Side-chain swaps in a minibinder against an Acidimicrobiales N-acetyltransferase

The binder covers a stretch of beta sheet on this N-acetyltransferase from Acidimicrobiales, along with neighbouring loops and a little helix. It is a helical minibinder of 64 residues. Every structure here, and every gain, loss or tie, is a computed estimate rather than a measurement.

Target sequence: MTQTAPDDLEVLHDEEADRYLLRRGGDLVGTLAYRSVDRPGADTVNVFSTTISPAVRGQGLGEVLVRGALDDLRTRGTSVMASCWYVADFLDANADYQDLRADG

Starting binder: SLEEIVEEFDDAEEFADWAVERFIEVAGSLSSDELDEYQERLYEVYAEKFGEDSLEDFKNYFNQ

Folding the sequences together gives this model.
Amino acid sequence: MTQTAPDDLEVLHDEEADRYLLRRGGDLVGTLAYRSVDRPGADTVNVFSTTISPAVRGQGLGEVLVRGALDDLRTRGTSVMASCWYVADFLDANADYQDLRADG
Amino acid sequence: SLEEIVEEFDDAEEFADWAVERFIEVAGSLSSDELDEYQERLYEVYAEKFGEDSLEDFKNYFNQ
Repeated sequence: MTQTAPDDLEVLHDEEADRYLLRRGGDLVGTLAYRSVDRPGADTVNVFSTTISPAVRGQGLGEVLVRGALDDLRTRGTSVMASCWYVADFLDANADYQDLRADG
Repeated sequence: SLEEIVEEFDDAEEFADWAVERFIEVAGSLSSDELDEYQERLYEVYAEKFGEDSLEDFKNYFNQ
């Protein structure tokens, strides 16, 4: 029996829709939605939704989506506010991403 | 309307499952402003039908 790890996960930025998409083998299984925040200084977004299909929960996919999105936002120089509990908890638990968090 | 749909559910957990799958389905075709408003409407109809005591559980289920 040959077991292949699921290594076709993709985090894609749909910039026109202001969201990051998590796809597994081409199927949409999660979405991270954000919206621009009008404030002086660096570009800032508020991540207001992080949702994984109930059918695939418990597999660490939420973390894959959040890491992919935050890594991309860092390369863009964008600061992050999180009204979504999942991302807020992620930022609290991961010091390497705290530098992205916007102060109000 | 979401007010009409929620009346078809007697079980809060059954509605919650439907609501999450519906949210992902519409996310492919709504703007971020529309999606945010849709999420708030889901919270409102949940609370109206099932009460506020379990609203926090619904919000947590919805967002992961």

Each variant is made from the best design so far and compared with it. Swaps are always in the binder.

S32G removes a helix 3 serine that hydrogen-bonds to the backbone of target Ala17 and Tyr34 and lies against Phe48. The variant ranks far better and is kept. Gly32 makes a backbone hydrogen bond to target Asp18, while binder Ala27 and Leu30 give up theirs to target Arg19. Losing the side chain probably lets the binder settle differently against the sheet.

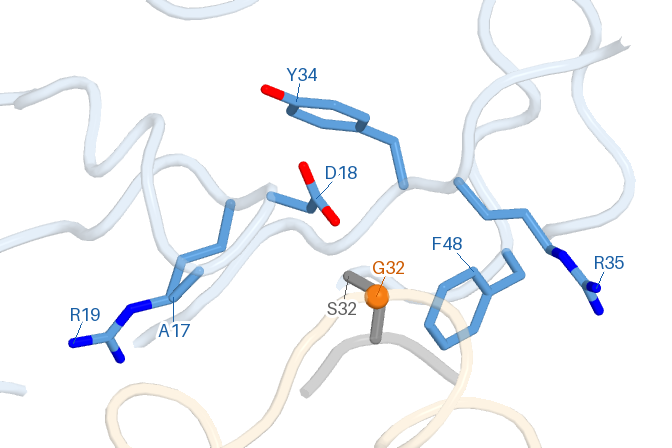
S32G near target Ala17, Asp18 and Tyr34, with the old side chain gray, the new one orange and target residues blue. Each close-up shows one of several predicted models, with close polar atoms joined by dashes; the text counts only contacts that most of the models share.

A27S adds a hydroxyl to a helix 2 alanine resting against target Arg19. The ranking is about level, so alanine stays. Ser27 does hydrogen-bond to Arg19, but a bond that merely replaces one to water may gain little.

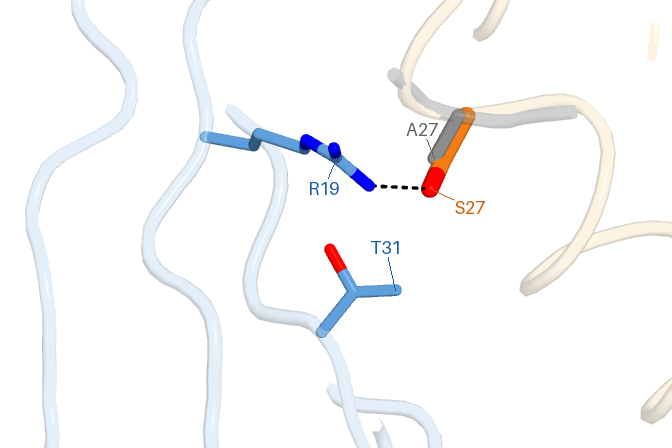
A27S with target Arg19 and Thr31.

L35N replaces a helix 3 leucine lying against target Phe48, and it ranks worse. Asn35 touches target Arg19 instead, and binder Val20 and Phe23 lose contacts with the sheet. A polar amide is likely a poor substitute for leucine beside that ring.

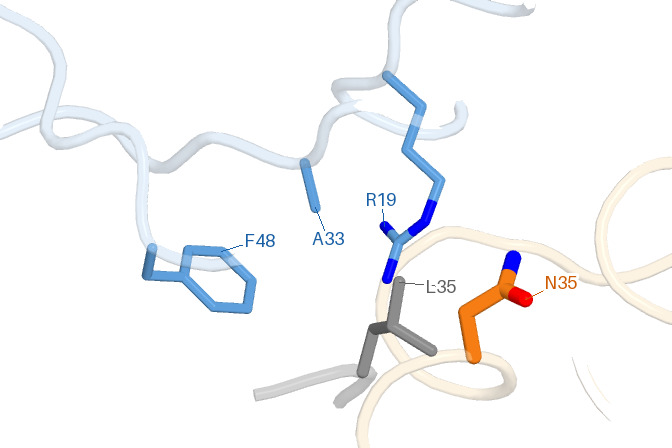
L35N with target Arg19, Ala33 and Phe48.

E56H changes a helix 4 glutamate with no lasting target contact. The ranking hardly moves, and the swap is dropped. His56 finds no steady partner either, which may explain the tie.

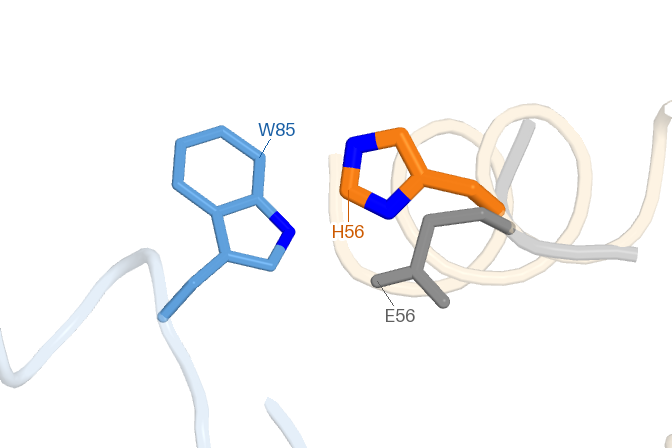
E56H with target Trp85.

G28F+D36E alters a glycine that grazes target Asp14, Ala17 and Arg19, and an aspartate that salt-bridges target Arg35 and touches Phe48. Together they rank far worse. Phe28 reaches target Leu28 and Glu36 keeps the salt bridge, but Gly32 loses its bond to Asp18. Added bulk may shift the binder, though either swap could be responsible.

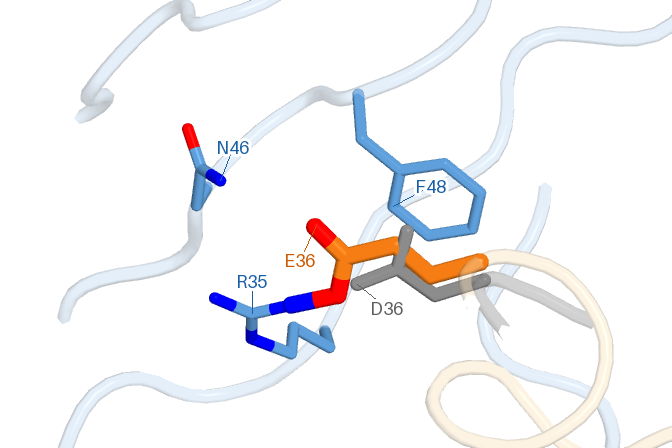
D36E with target Arg35, Asn46 and Phe48.

D36Q alone takes the charge off that aspartate beside target Arg35 and Phe48. The result ranks worse. Gln36 touches both and hydrogen-bonds to Arg35, yet the Gly32 bond again disappears and the starting backbone bonds to Arg19 return. That shift may matter more than the missing charge.

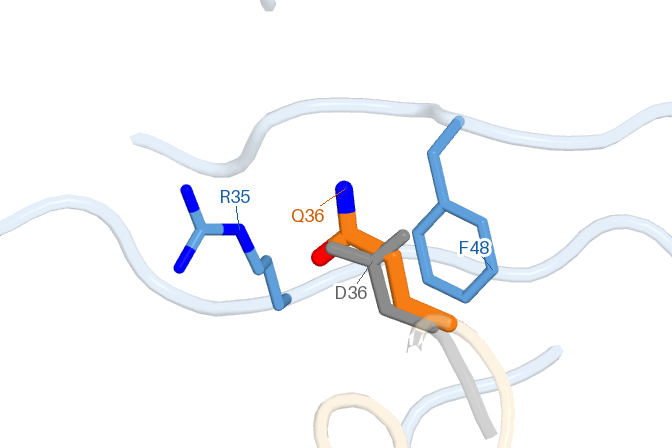
D36Q with target Arg35 and Phe48.

N60R lengthens a helix 4 asparagine that only brushes target Trp85. It ranks better and is carried forward. Arg60 lies against Trp85 and makes a backbone hydrogen bond to it, while binder Gln64 reaches target Tyr86. Arginine's long chain and flat charged tip plausibly suit the tryptophan ring.

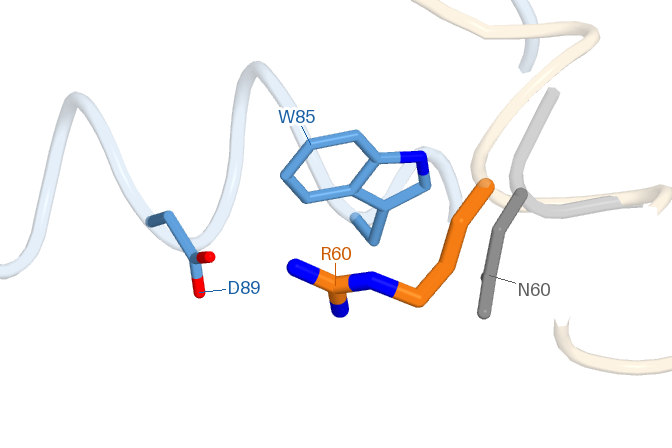
N60R with target Trp85 and Asp89.

A27S comes up again, with the alanine now in faint contact with target Ala17, Arg19 and Thr31. Once more it ranks about the same and is set aside. The serine's hydrogen bond to Arg19 reappears, apparently worth little by itself.

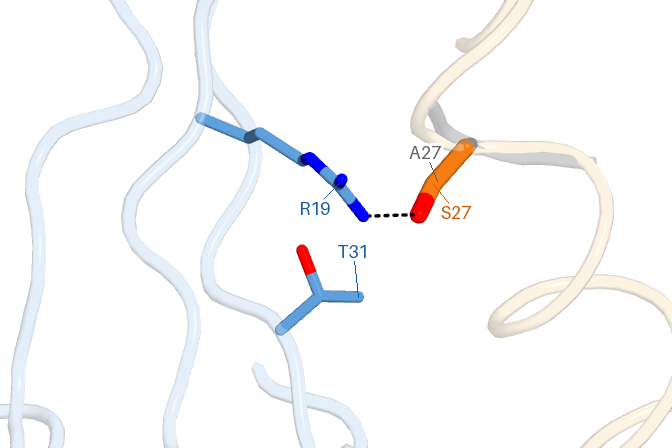
A27S with target Arg19 and Thr31.

F62R replaces a helix 4 phenylalanine that skims target Ser49, Thr50, Thr51 and Arg57. This ranks better and joins the best design so far. Arg62 hydrogen-bonds to Ser49 and Thr51 and pairs backbone to backbone with Ile52. Binder Lys59 takes over the backbone bond to Trp85 from Arg60. A hydroxyl-rich strand seems to prefer a long hydrogen-bond donor to a nonpolar ring.

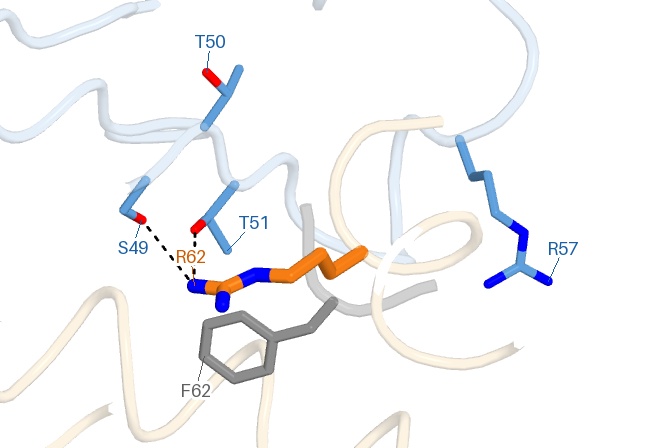
F62R with target Ser49, Thr50, Thr51 and Arg57.

D17Q+F23L changes two helix 2 residues, the aspartate against target Pro54 and the phenylalanine over Ser49 and Thr51. The pair ranks far worse. The complex can no longer be modelled reliably, so there are no contacts to explain the drop or divide the blame.

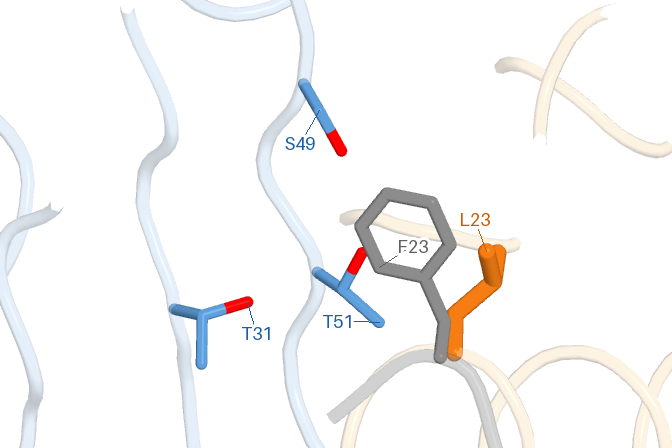
F23L with target Thr31, Ser49 and Thr51.

K59R exchanges the lysine whose backbone bonds to target Trp85 for another positive residue. It ranks worse. Arg59 keeps the same bond, and the contacts offer no explanation.

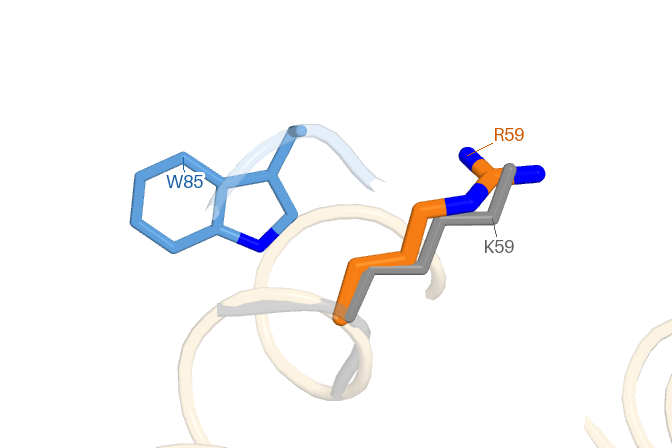
K59R with target Trp85.

Q39A trims a helix 3 glutamine that hydrogen-bonds to the backbone of target Phe48. That ranks far worse. Ala39 holds no steady contact, Gly32 loses Asp18, and binder Val20 and Phe23 lose Thr51 and Ser49 respectively. The glutamine probably fixes the binder's position along the strand.

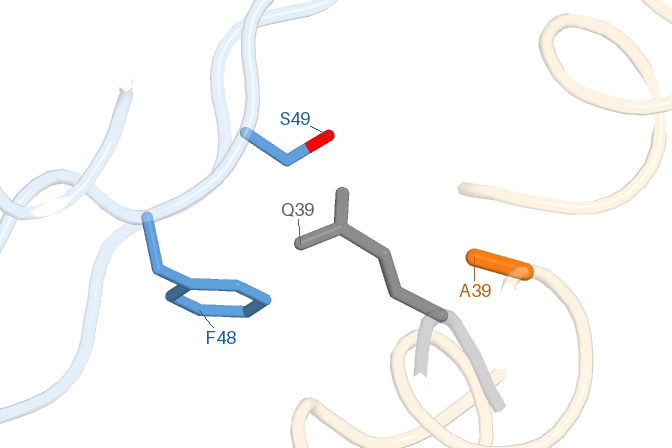
Q39A with target Phe48 and Ser49.

E21Y+D36S replaces a glutamate that bonds to target Ser53 and touches Pro54, plus the aspartate paired with Arg35. The ranking is essentially unchanged, and neither swap is kept. Tyr21 still touches Pro54 and Ser36 touches Phe48, but both polar links are gone. They may be dispensable, unless one swap offsets the other.

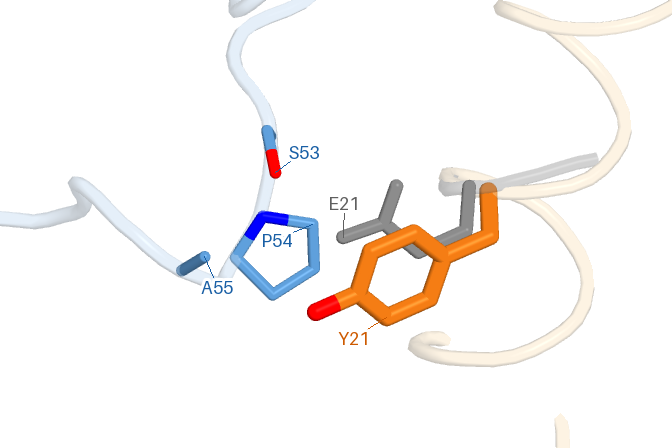
E21Y with target Ser53, Pro54 and Ala55.

R62V shortens the arginine bonded to target Ser49, Thr51 and Ile52, and the variant ranks worse. Val62 manages only a backbone bond to Thr51. Binder Asn63 picks up bonds to Ser49 and Thr50, seemingly without making up the loss. As with phenylalanine, the side chain cannot hydrogen-bond.

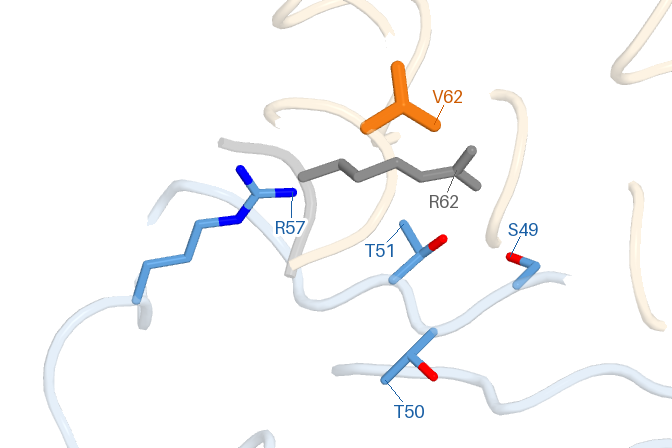
R62V with target Ser49, Thr50 and Thr51.

A27S+D36F changes the alanine loosely facing target Arg19 and the aspartate salt-bridged to Arg35. The combination ranks better, and both swaps are kept. Ser27 bonds to Arg19, while Phe36 lies against Arg35 and Phe48. A ring suits those flat neighbours, and serine alone was neutral earlier, so Phe36 is the likelier contributor, although it is never tested alone.

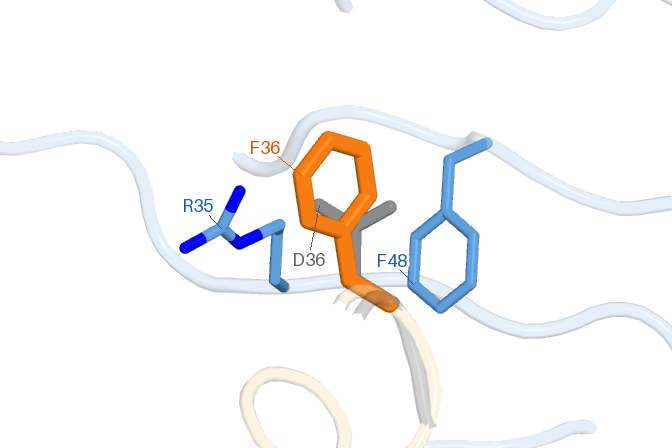
D36F with target Arg35 and Phe48.

Q39K+R60K puts lysines in place of the glutamine bonded to the target's Phe48 backbone and the arginine against Trp85. It ranks far worse, and no trustworthy binding arrangement emerges. Losing Gln39 would fit the alanine result, but the two swaps cannot be separated.

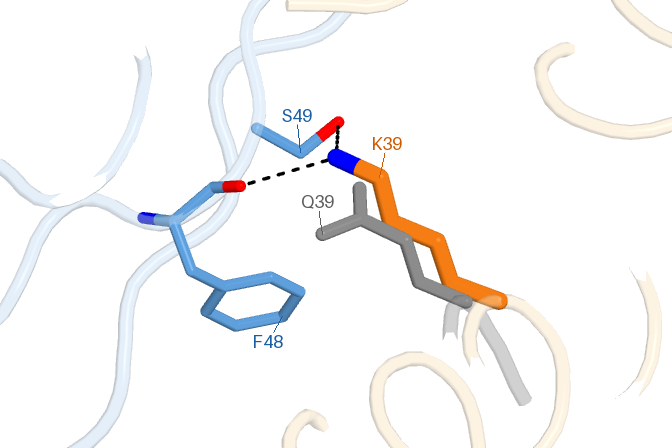
Q39K with target Phe48 and Ser49.

F23M+G32S replaces the ring over target Ser49 and Thr51 and the glycine bonded to Asp18. This variant ranks worse. Met23 makes only glancing contact, Ser32 bonds to the target's Tyr34 backbone, and the starting backbone bonds to Arg19 return. That resembles an undoing of S32G, though methionine may also cost something.

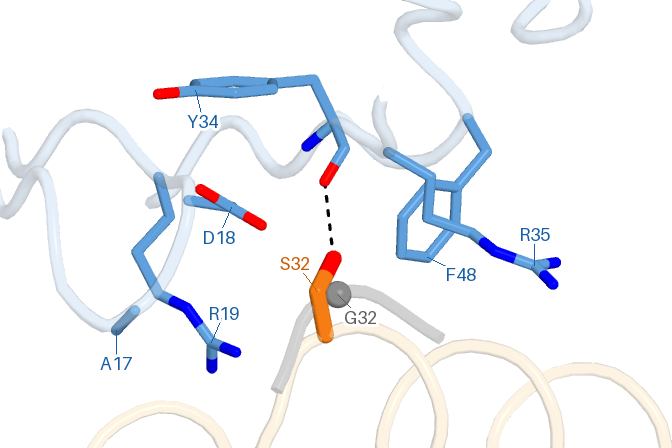
G32S with target Ala17, Asp18 and Tyr34.

D17W puts a large ring in place of the aspartate against target Pro54. The outcome is a far worse ranking. Trp17 touches Pro54 and Ala55, but binder Val20 loses Thr51. Bulk against this loop may lever helix 2 away from the strand.

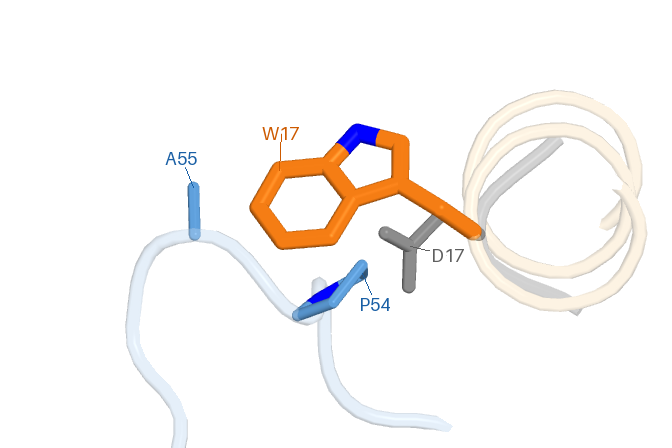
D17W with target Pro54 and Ala55.

The best design overall carries A27S+S32G+D36F+N60R+F62R. It ranks far better than the start, and its interface is predicted with confidence.

Final binder: SLEEIVEEFDDAEEFADWAVERFIEVSGSLSGDELFEYQERLYEVYAEKFGEDSLEDFKRYRNQ

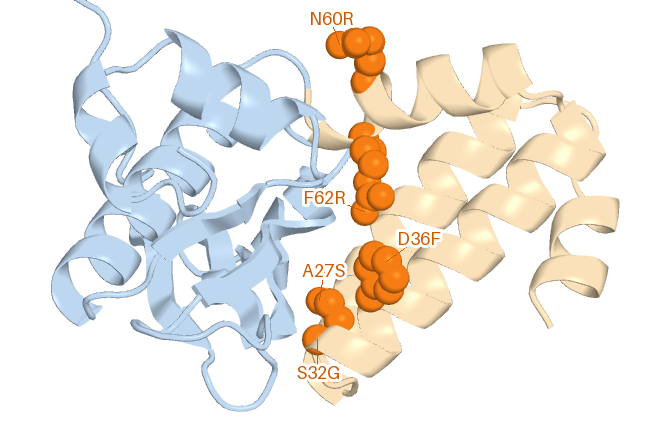
The whole final complex, with the target pale blue, the binder pale orange and side chains that differ from the start as orange spheres.

The predictions favor a binder that follows the target strand from Phe48 to Ile52 and holds on at either side. On helix 3, they favor glycine at 32 beside target Asp18, nonpolar leucine at 35 against Phe48, and glutamine at 39 to bond to the strand's backbone. Position 36 need not be acidic: phenylalanine between target Arg35 and Phe48 does well, at least alongside Ser27.

On helix 4, they favor arginine at 62 for the hydroxyls of target Ser49 and Thr51, arginine at 60 against Trp85, and lysine over arginine at 59. On helix 2, binder Val20, Phe23 and Ile24 cover target Thr51, with Asp17 beside Pro54. The case for Phe23 rests only on paired swaps.

The things to avoid are a large ring at binder position 17, asparagine at 35, glutamine at 36, a nonpolar side chain at 62, and removal of Gln39. Be wary too of any swap that breaks the bond from binder Gly32 to target Asp18, since its loss repeatedly accompanies a worse predicted ranking.